Client: The target is an Asp23/Gls24 family envelope stress response protein from Actinomycetes.

Target sequence: MDAASQELTAARIAEIVSRVPGVAALDGGMFGEVATYLPHERILGVRLRDDGSVDVHVTAYRGVPLPQLAARIRRALAENVRIDVTIADIVEPG

Starting minibinder: GEVTVESDDPELKEWFEELLKRMLKGVDPGNFSPELIRRMENQAEIYKSIAEERGSEFRLRIKL

The predicted pose of the binder on its target:
Amino acid sequence: MDAASQELTAARIAEIVSRVPGVAALDGGMFGEVATYLPHERILGVRLRDDGSVDVHVTAYRGVPLPQLAARIRRALAENVRIDVTIADIVEPG
Amino acid sequence: GEVTVESDDPELKEWFEELLKRMLKGVDPGNFSPELIRRMENQAEIYKSIAEERGSEFRLRIKL
Repeated sequence: MDAASQELTAARIAEIVSRVPGVAALDGGMFGEVATYLPHERILGVRLRDDGSVDVHVTAYRGVPLPQLAARIRRALAENVRIDVTIADIVEPG
Repeated sequence: GEVTVESDDPELKEWFEELLKRMLKGVDPGNFSPELIRRMENQAEIYKSIAEERGSEFRLRIKL
């Protein structure tokens, strides 16, 4: 998969995940180490693995049970590939 | 699922890792109950508050 295809795929995933109720943000880790790196930007919180699996890291709002939130993310992406979900941080709403 | 602590405060990290060892003793890492996840989350909130008072960062990372 070339860089342009990775950008389109990673950007689409980030946009979908950011809209899932209970997700506060895509989360690049404390040092920005979880990302798809592109020549002109970084797409935080999304990694596309060589085996076709997707690695998603999010900051979650406290309140939604975390297993339920992970299920919401997987349903929203509706992919046939393995999706790993990591709750990288938990924050209070509002 | 995997659970790790990220913090720029070595004492808080060490304290929470010791707590995790006790909470996770005998527990299958791939199959955390929702109740166990909630208990870990609640303890992490306490440590996050302590970190904030010290001007530090504290995060509990849970792979689901």

Consultant: Every structure and effect discussed here comes from computational prediction, not from measurement.

Client: What does E41→Q + R59→V + L64→F do to the binder?

Consultant: In the starting design, our first template, E41 forms a salt bridge with target R62, and R59 pairs with target D27 and D89. Binder L64 rests against target L66, A70 and I87. Computed binding goes down sharply, and the mutant has no reliable placement on the target. Lost charge pairs or crowding by the phenylalanine could be responsible.

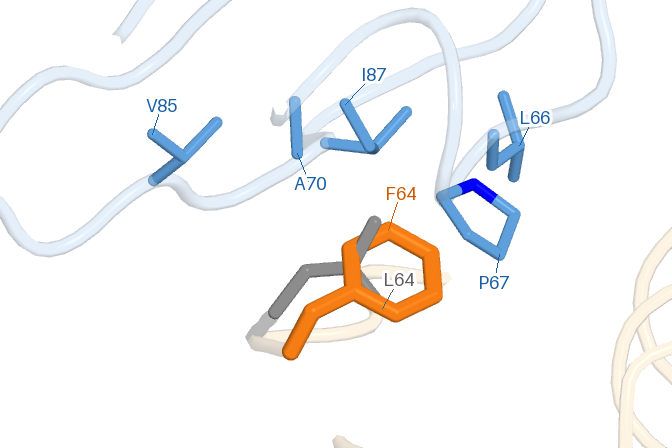
Binder L64→F is overlaid on the template's pose, with the old side chain gray, the new one orange, and target L66, P67, A70, V85 and I87 blue. Dashes in these pictures mark polar contacts in a single prediction; the text goes by what most predictions agree on, which may be fewer bonds.

Client: How about E45→F + K48→L + K63→R?

Consultant: E45 and K48, on the binder's second helix, form salt bridges with target R62 and D89 respectively, while K63 on its second strand pairs with target D84. The modelled interaction gets much weaker. No dependable complex emerges, plausibly because two charged partners give way to hydrophobic side chains.

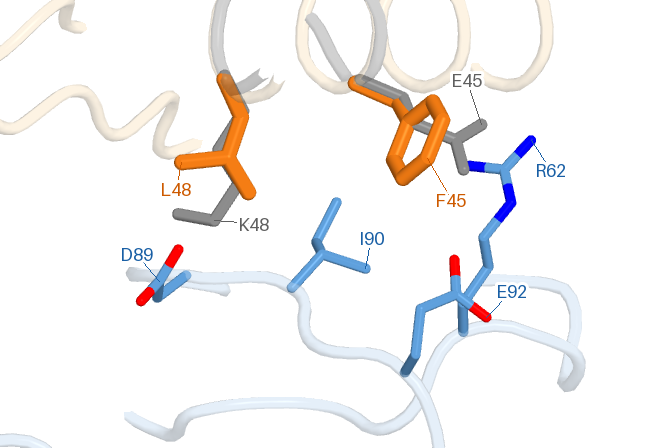
Binder E45→F + K48→L is overlaid on the template's pose beside target R62, D89, I90 and E92.

Client: And S7→N by itself?

Consultant: S7 lies on the binder's first strand, without lasting contact with the target. Computed binding goes down, and the bound arrangement becomes uncertain. The contacts do not explain this.

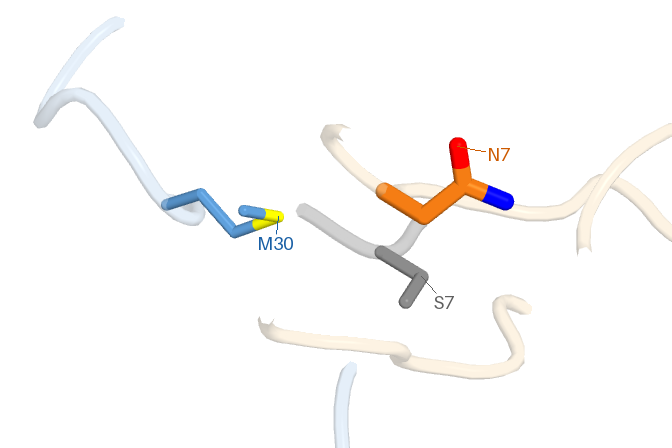
Binder S7→N is shown with target M30.

Client: What happens with I37→Y + S56→A + I62→L?

Consultant: I37, on the second helix, lies against target L66 and P67. Binder S56 is a loop residue with no regular partner, and I62 makes a backbone-to-backbone hydrogen bond with target I87. The modelled interaction gets stronger, and this mutant becomes the template. Y37 touches target P67, L62 keeps the backbone bond, and A56 still has no partner. The ring may suit the proline surface, but no substitution can be credited individually.

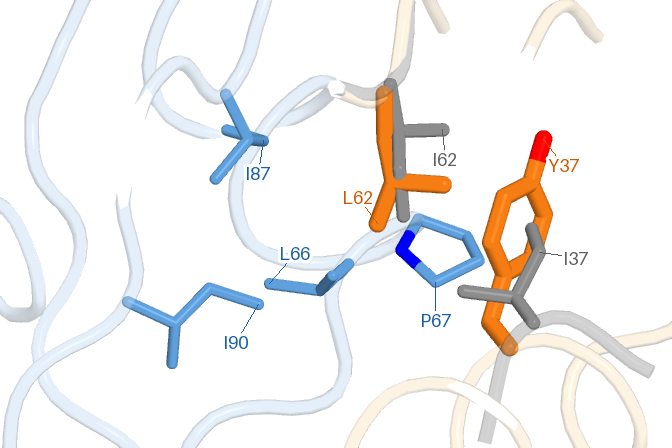
Binder I37→Y + I62→L appears with target L66, P67, I87 and I90.

Client: What about E41→L?

Consultant: E41, also on the second helix, touches target R62 and I90 and forms a salt bridge with the arginine. Computed binding goes down. The leucine settles against target L66 and I90, but that hydrophobic contact apparently cannot make up for the charge pair.

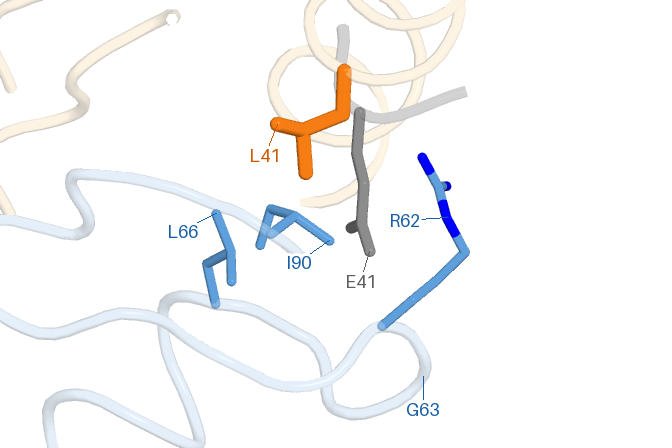
Binder E41→L is drawn among target R62, G63, L66 and I90.

Client: How does N42→D fare, one position along?

Consultant: N42 hydrogen-bonds to target R62. With the substitution, computed binding goes up, so D42 joins the template. The hydrogen bond becomes a salt bridge, and the likely benefit is a negative charge beside the arginine with almost no change in size.

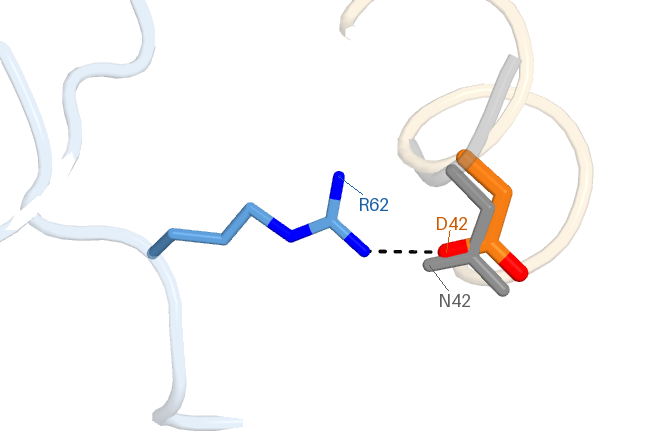
Binder N42→D is shown beside target R62.

Client: What comes of D42→N + I50→K + R59→P?

Consultant: D42 pairs with target R62, and binder I50 has no consistent contact. R59, on the second strand, bridges target D27 and D89, touches M30 and bonds to the backbone of A88. The modelled interaction gets far weaker, leaving no trustworthy placement. Salt bridges are removed at two sites, and proline, which lacks a backbone NH, may also distort the strand.

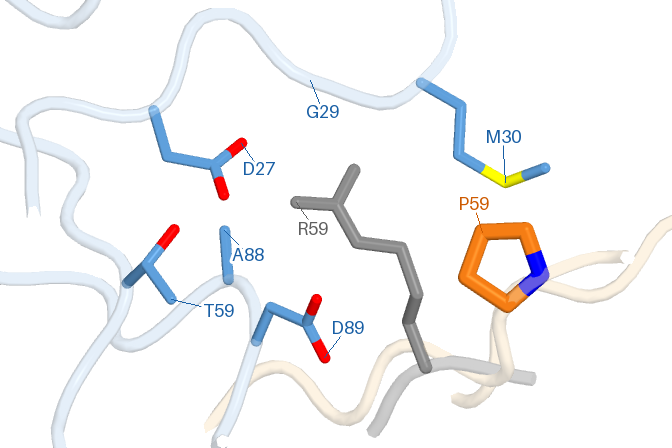
Binder R59→P is overlaid on the template's pose near target D27, M30, A88 and D89.

Client: And K63→Y?

Consultant: In this template, K63 rests against target D84. Computed binding goes down. The tyrosine touches target T86 instead, which suggests that a flexible, positive side chain near the aspartate is worth more than the ring's new contact.

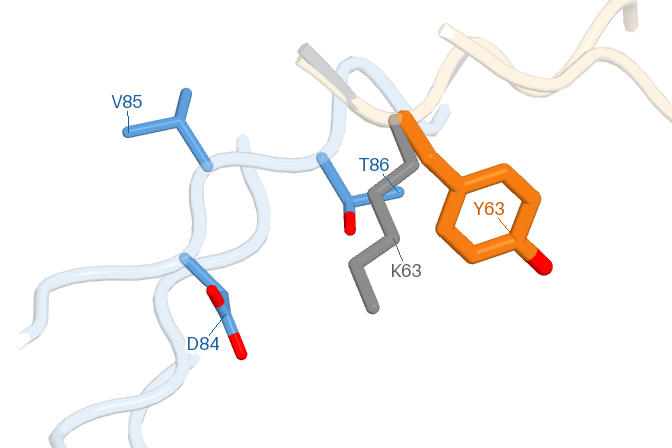
Binder K63→Y appears with target D84, V85 and T86.

Client: What does K48→R do?

Consultant: K48 forms a salt bridge with target D89. The mutant's modelled interaction gets weaker, although arginine keeps that bridge and adds a hydrogen bond to the backbone of target I90. The contacts give no clear reason; perhaps the larger group fits less comfortably.

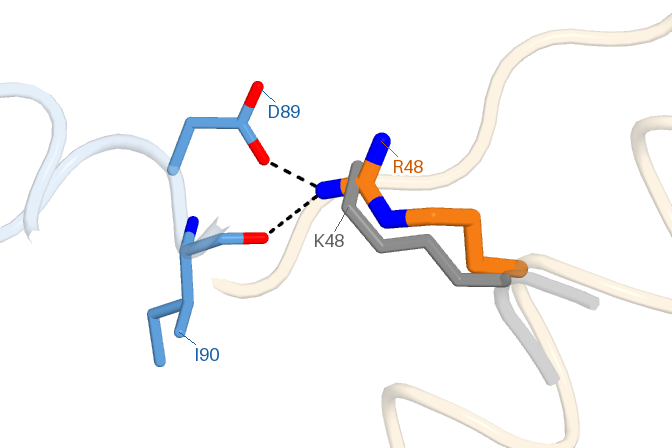
Binder K48→R is drawn with target D89 and I90.

Client: How about E41→L + R59→Q + L64→I?

Consultant: Here E41 touches target L66 and I90, and its backbone bonds to target R62. Binder R59 bridges target D27 and D89, while the terminal L64 sits among target L66, P67, A70 and I87. Computed binding goes down a long way. I64 preserves most of the leucine's contacts, but L41 touches only target I90, and Q59 engages only target M30. Losing the charges at 41 and 59 is a likely cause, though only E41→L has a result of its own.

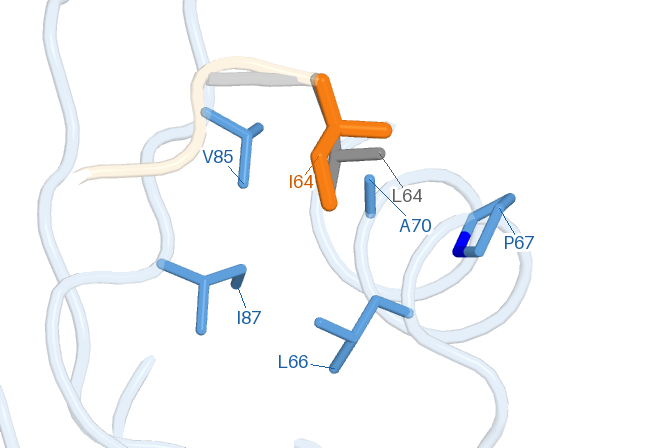
Binder L64→I is shown against target L66, P67, A70, V85 and I87.

Client: What is the effect of E6→P + R59→K + L60→M?

Consultant: E6, on the first strand, touches target M30 and lies near the like charge of target E33. Binder R59 holds its two aspartates, and L60 only grazes target I87, A88 and D89. The modelled interaction gets much weaker, with no convincing bound structure. Proline may disturb the strand, and lysine may not span both aspartates, but these effects cannot be separated.

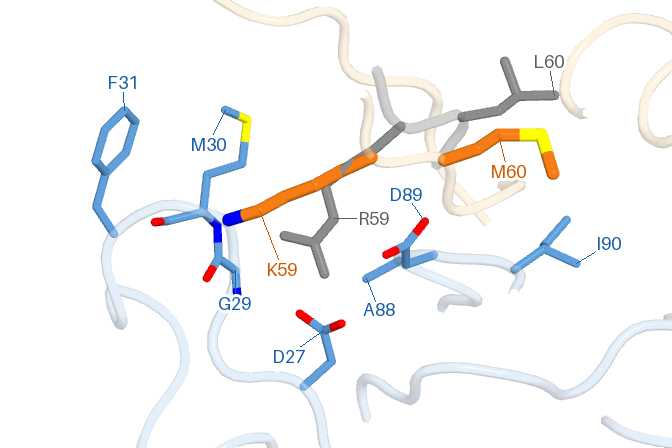
Binder R59→K + L60→M is overlaid on the template's pose near target D27, M30, A88 and D89.

Client: And Y37→Q + E45→D + K48→E?

Consultant: All three sit on the second helix, contacting target P67, R62 and D89 respectively. Computed binding goes down steeply, and the binder's position is unresolved. A glutamate at 48 would probably repel target D89, while the shorter acid at 45 may struggle to reach the arginine.

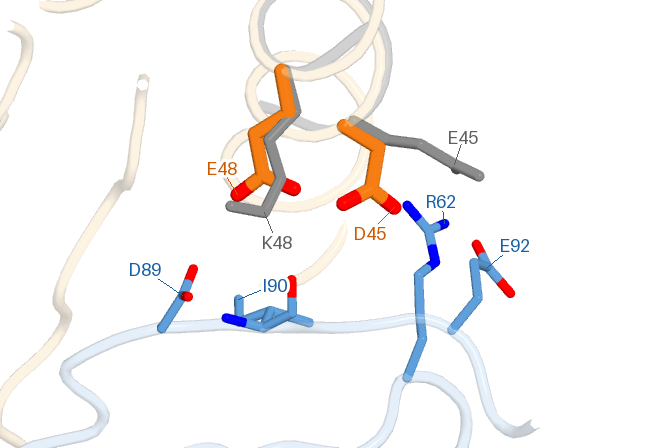
Binder E45→D + K48→E is overlaid on the template's pose with target R62, D89, I90 and E92.

Client: What happens with E6→L + E41→D + L64→A?

Consultant: E6 touches target M30, E41 contacts target R62, L66 and I90, and L64 occupies the hydrophobic patch around target A70. The modelled interaction gets far weaker, and no placement is dependable. Shortening the side chains at 41 and 64 plausibly sacrifices packing, though E6→L may contribute too.

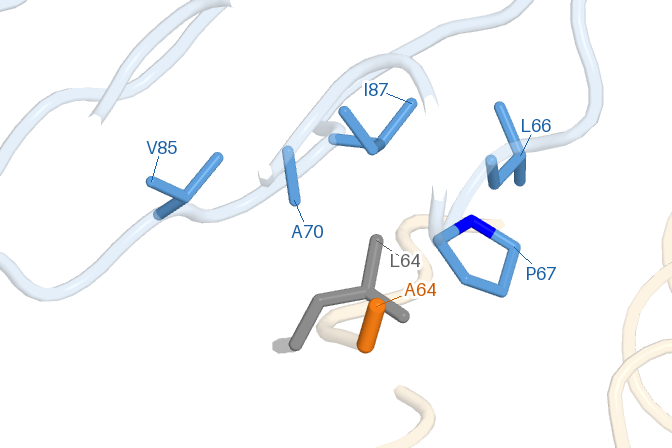
Binder L64→A is overlaid on the template's pose among target L66, P67, A70, V85 and I87.

Client: How does D42→N + K48→Q + L60→F fare?

Consultant: D42 and K48 form salt bridges with target R62 and D89, whereas L60 just brushes the target. Computed binding goes down heavily, without a credible complex to inspect. Neutralizing both charges may be enough to account for that, so the phenylalanine's role stays unclear.

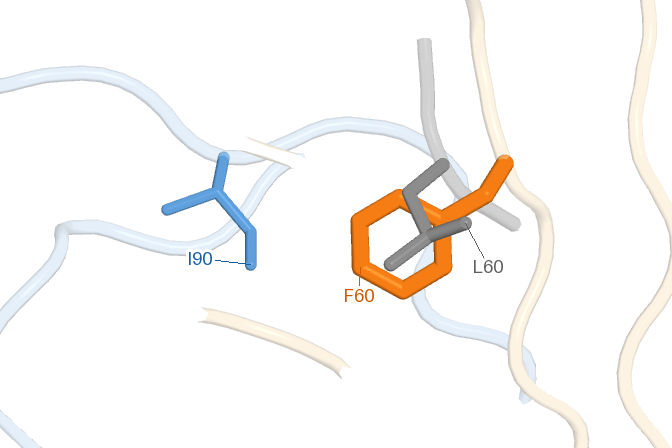
Binder L60→F is shown with target I90.

Client: What about W15→E?

Consultant: W15 is on the binder's first helix and has no persistent contact with the target. Computed binding goes up, and E15 is carried into the template. The glutamate has no regular target partner either, so contacts cannot explain the gain. An indirect effect on the binder's fold or overall charge is possible.

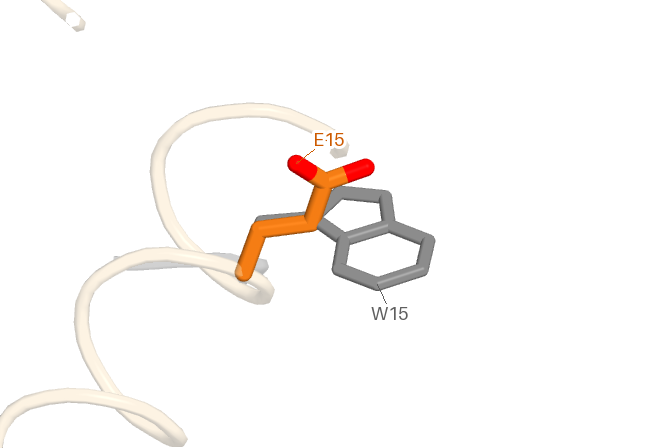
Binder W15→E is shown with no target residue near enough to draw.

Client: And Y47→F?

Consultant: Y47, on the second helix, makes no sustained contact with the target. Computed binding is essentially unchanged, and the template keeps tyrosine. Phenylalanine also stays out of the interface, suggesting that the hydroxyl matters little.

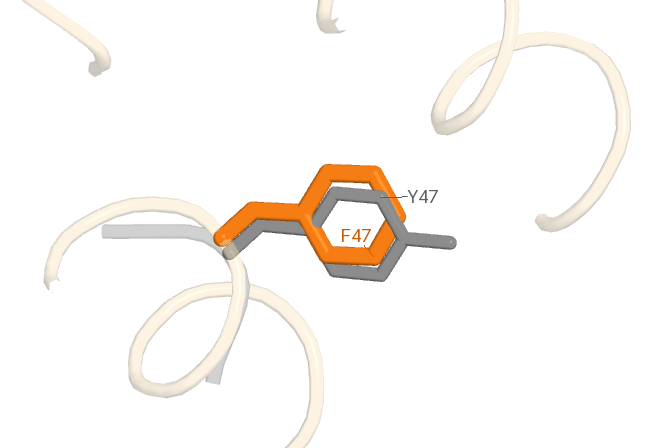
Binder Y47→F appears without any target residue in drawing range.

Client: What comes of E6→Y + Y37→K + L60→F?

Consultant: E6 lies against target M30 and Y37 against target P67, while L60 hardly reaches the target. The modelled interaction gets much weaker, and the binder has no reliable position. Losing the ring at 37 or accommodating two new ones could be the cause. Both mutants containing L60→F do poorly, but each carries other substitutions.

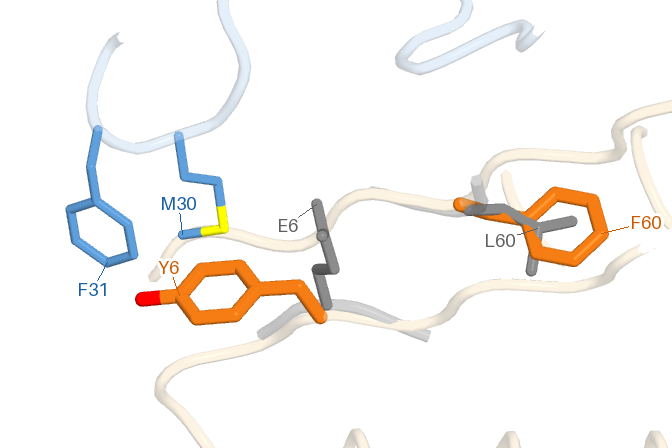
Binder E6→Y + L60→F is overlaid on the template's pose near target M30 and F31.

Client: What does K48→L do by itself?

Consultant: K48 pairs with target D89. Computed binding goes down sharply. Leucine finds no lasting contact, and the backbone bond from binder E41 to target R62 also disappears. Since arginine keeps the salt bridge and costs less, the positive charge appears to matter most, with lysine the better fit.

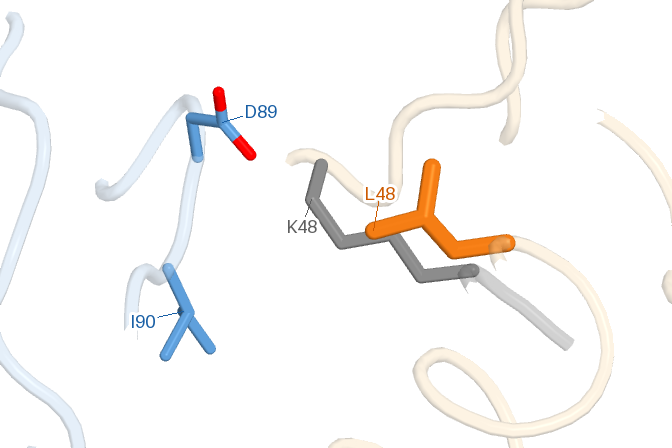
Binder K48→L is drawn beside target D89 and I90.

Client: Which design is best overall?

Consultant: It is the template carrying W15→E + I37→Y + N42→D + S56→A + I62→L. Its modelled interaction is much stronger than the starting design's, and its interface is predicted with confidence.

Final sequence: GEVTVESDDPELKEEFEELLKRMLKGVDPGNFSPELYRRMEDQAEIYKSIAEERGAEFRLRLKL

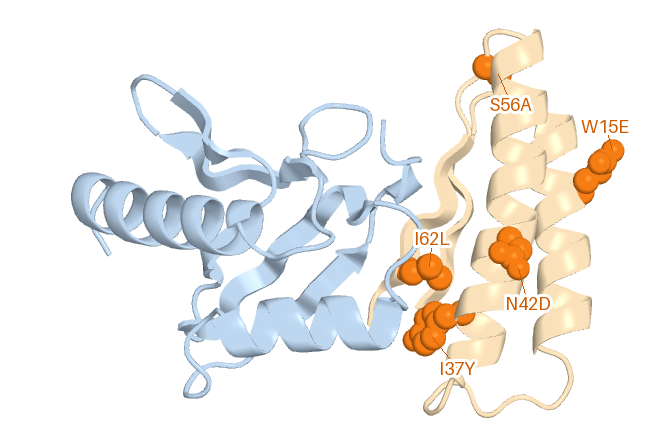
The whole final complex shows the target in pale blue and the binder in pale orange, with side chains that differ from the start as orange spheres.

Client: So what does this target want from a binder?

Consultant: The predictions favor matched charges around a paired strand. Target R62 is best met by acids on the binder's second helix, namely E41, D42 and E45, with single substitutions supporting the first two. Target D89 favors lysine at binder position 48. Binder R59 reaches both target D27 and D89, and every mutant replacing it does much worse, though always with other substitutions present.

Along the second strand and the chain's end, binder L62 and L64 make backbone bonds to target I87 and V85, and lysine is preferred to tyrosine at 63, beside target D84. The hydrophobic patch of target L66, P67, A70 and I87 accommodates binder L64, with Y37 also resting on the proline. Away from the interface, glutamate is favored over tryptophan at binder position 15.

The predictions argue against removing or reversing the paired charges, especially by swapping in hydrophobic side chains. More tentatively, since the evidence comes from combined substitutions, they disfavor proline in the binder's strands, phenylalanine at 60, and replacing the leucine at 64.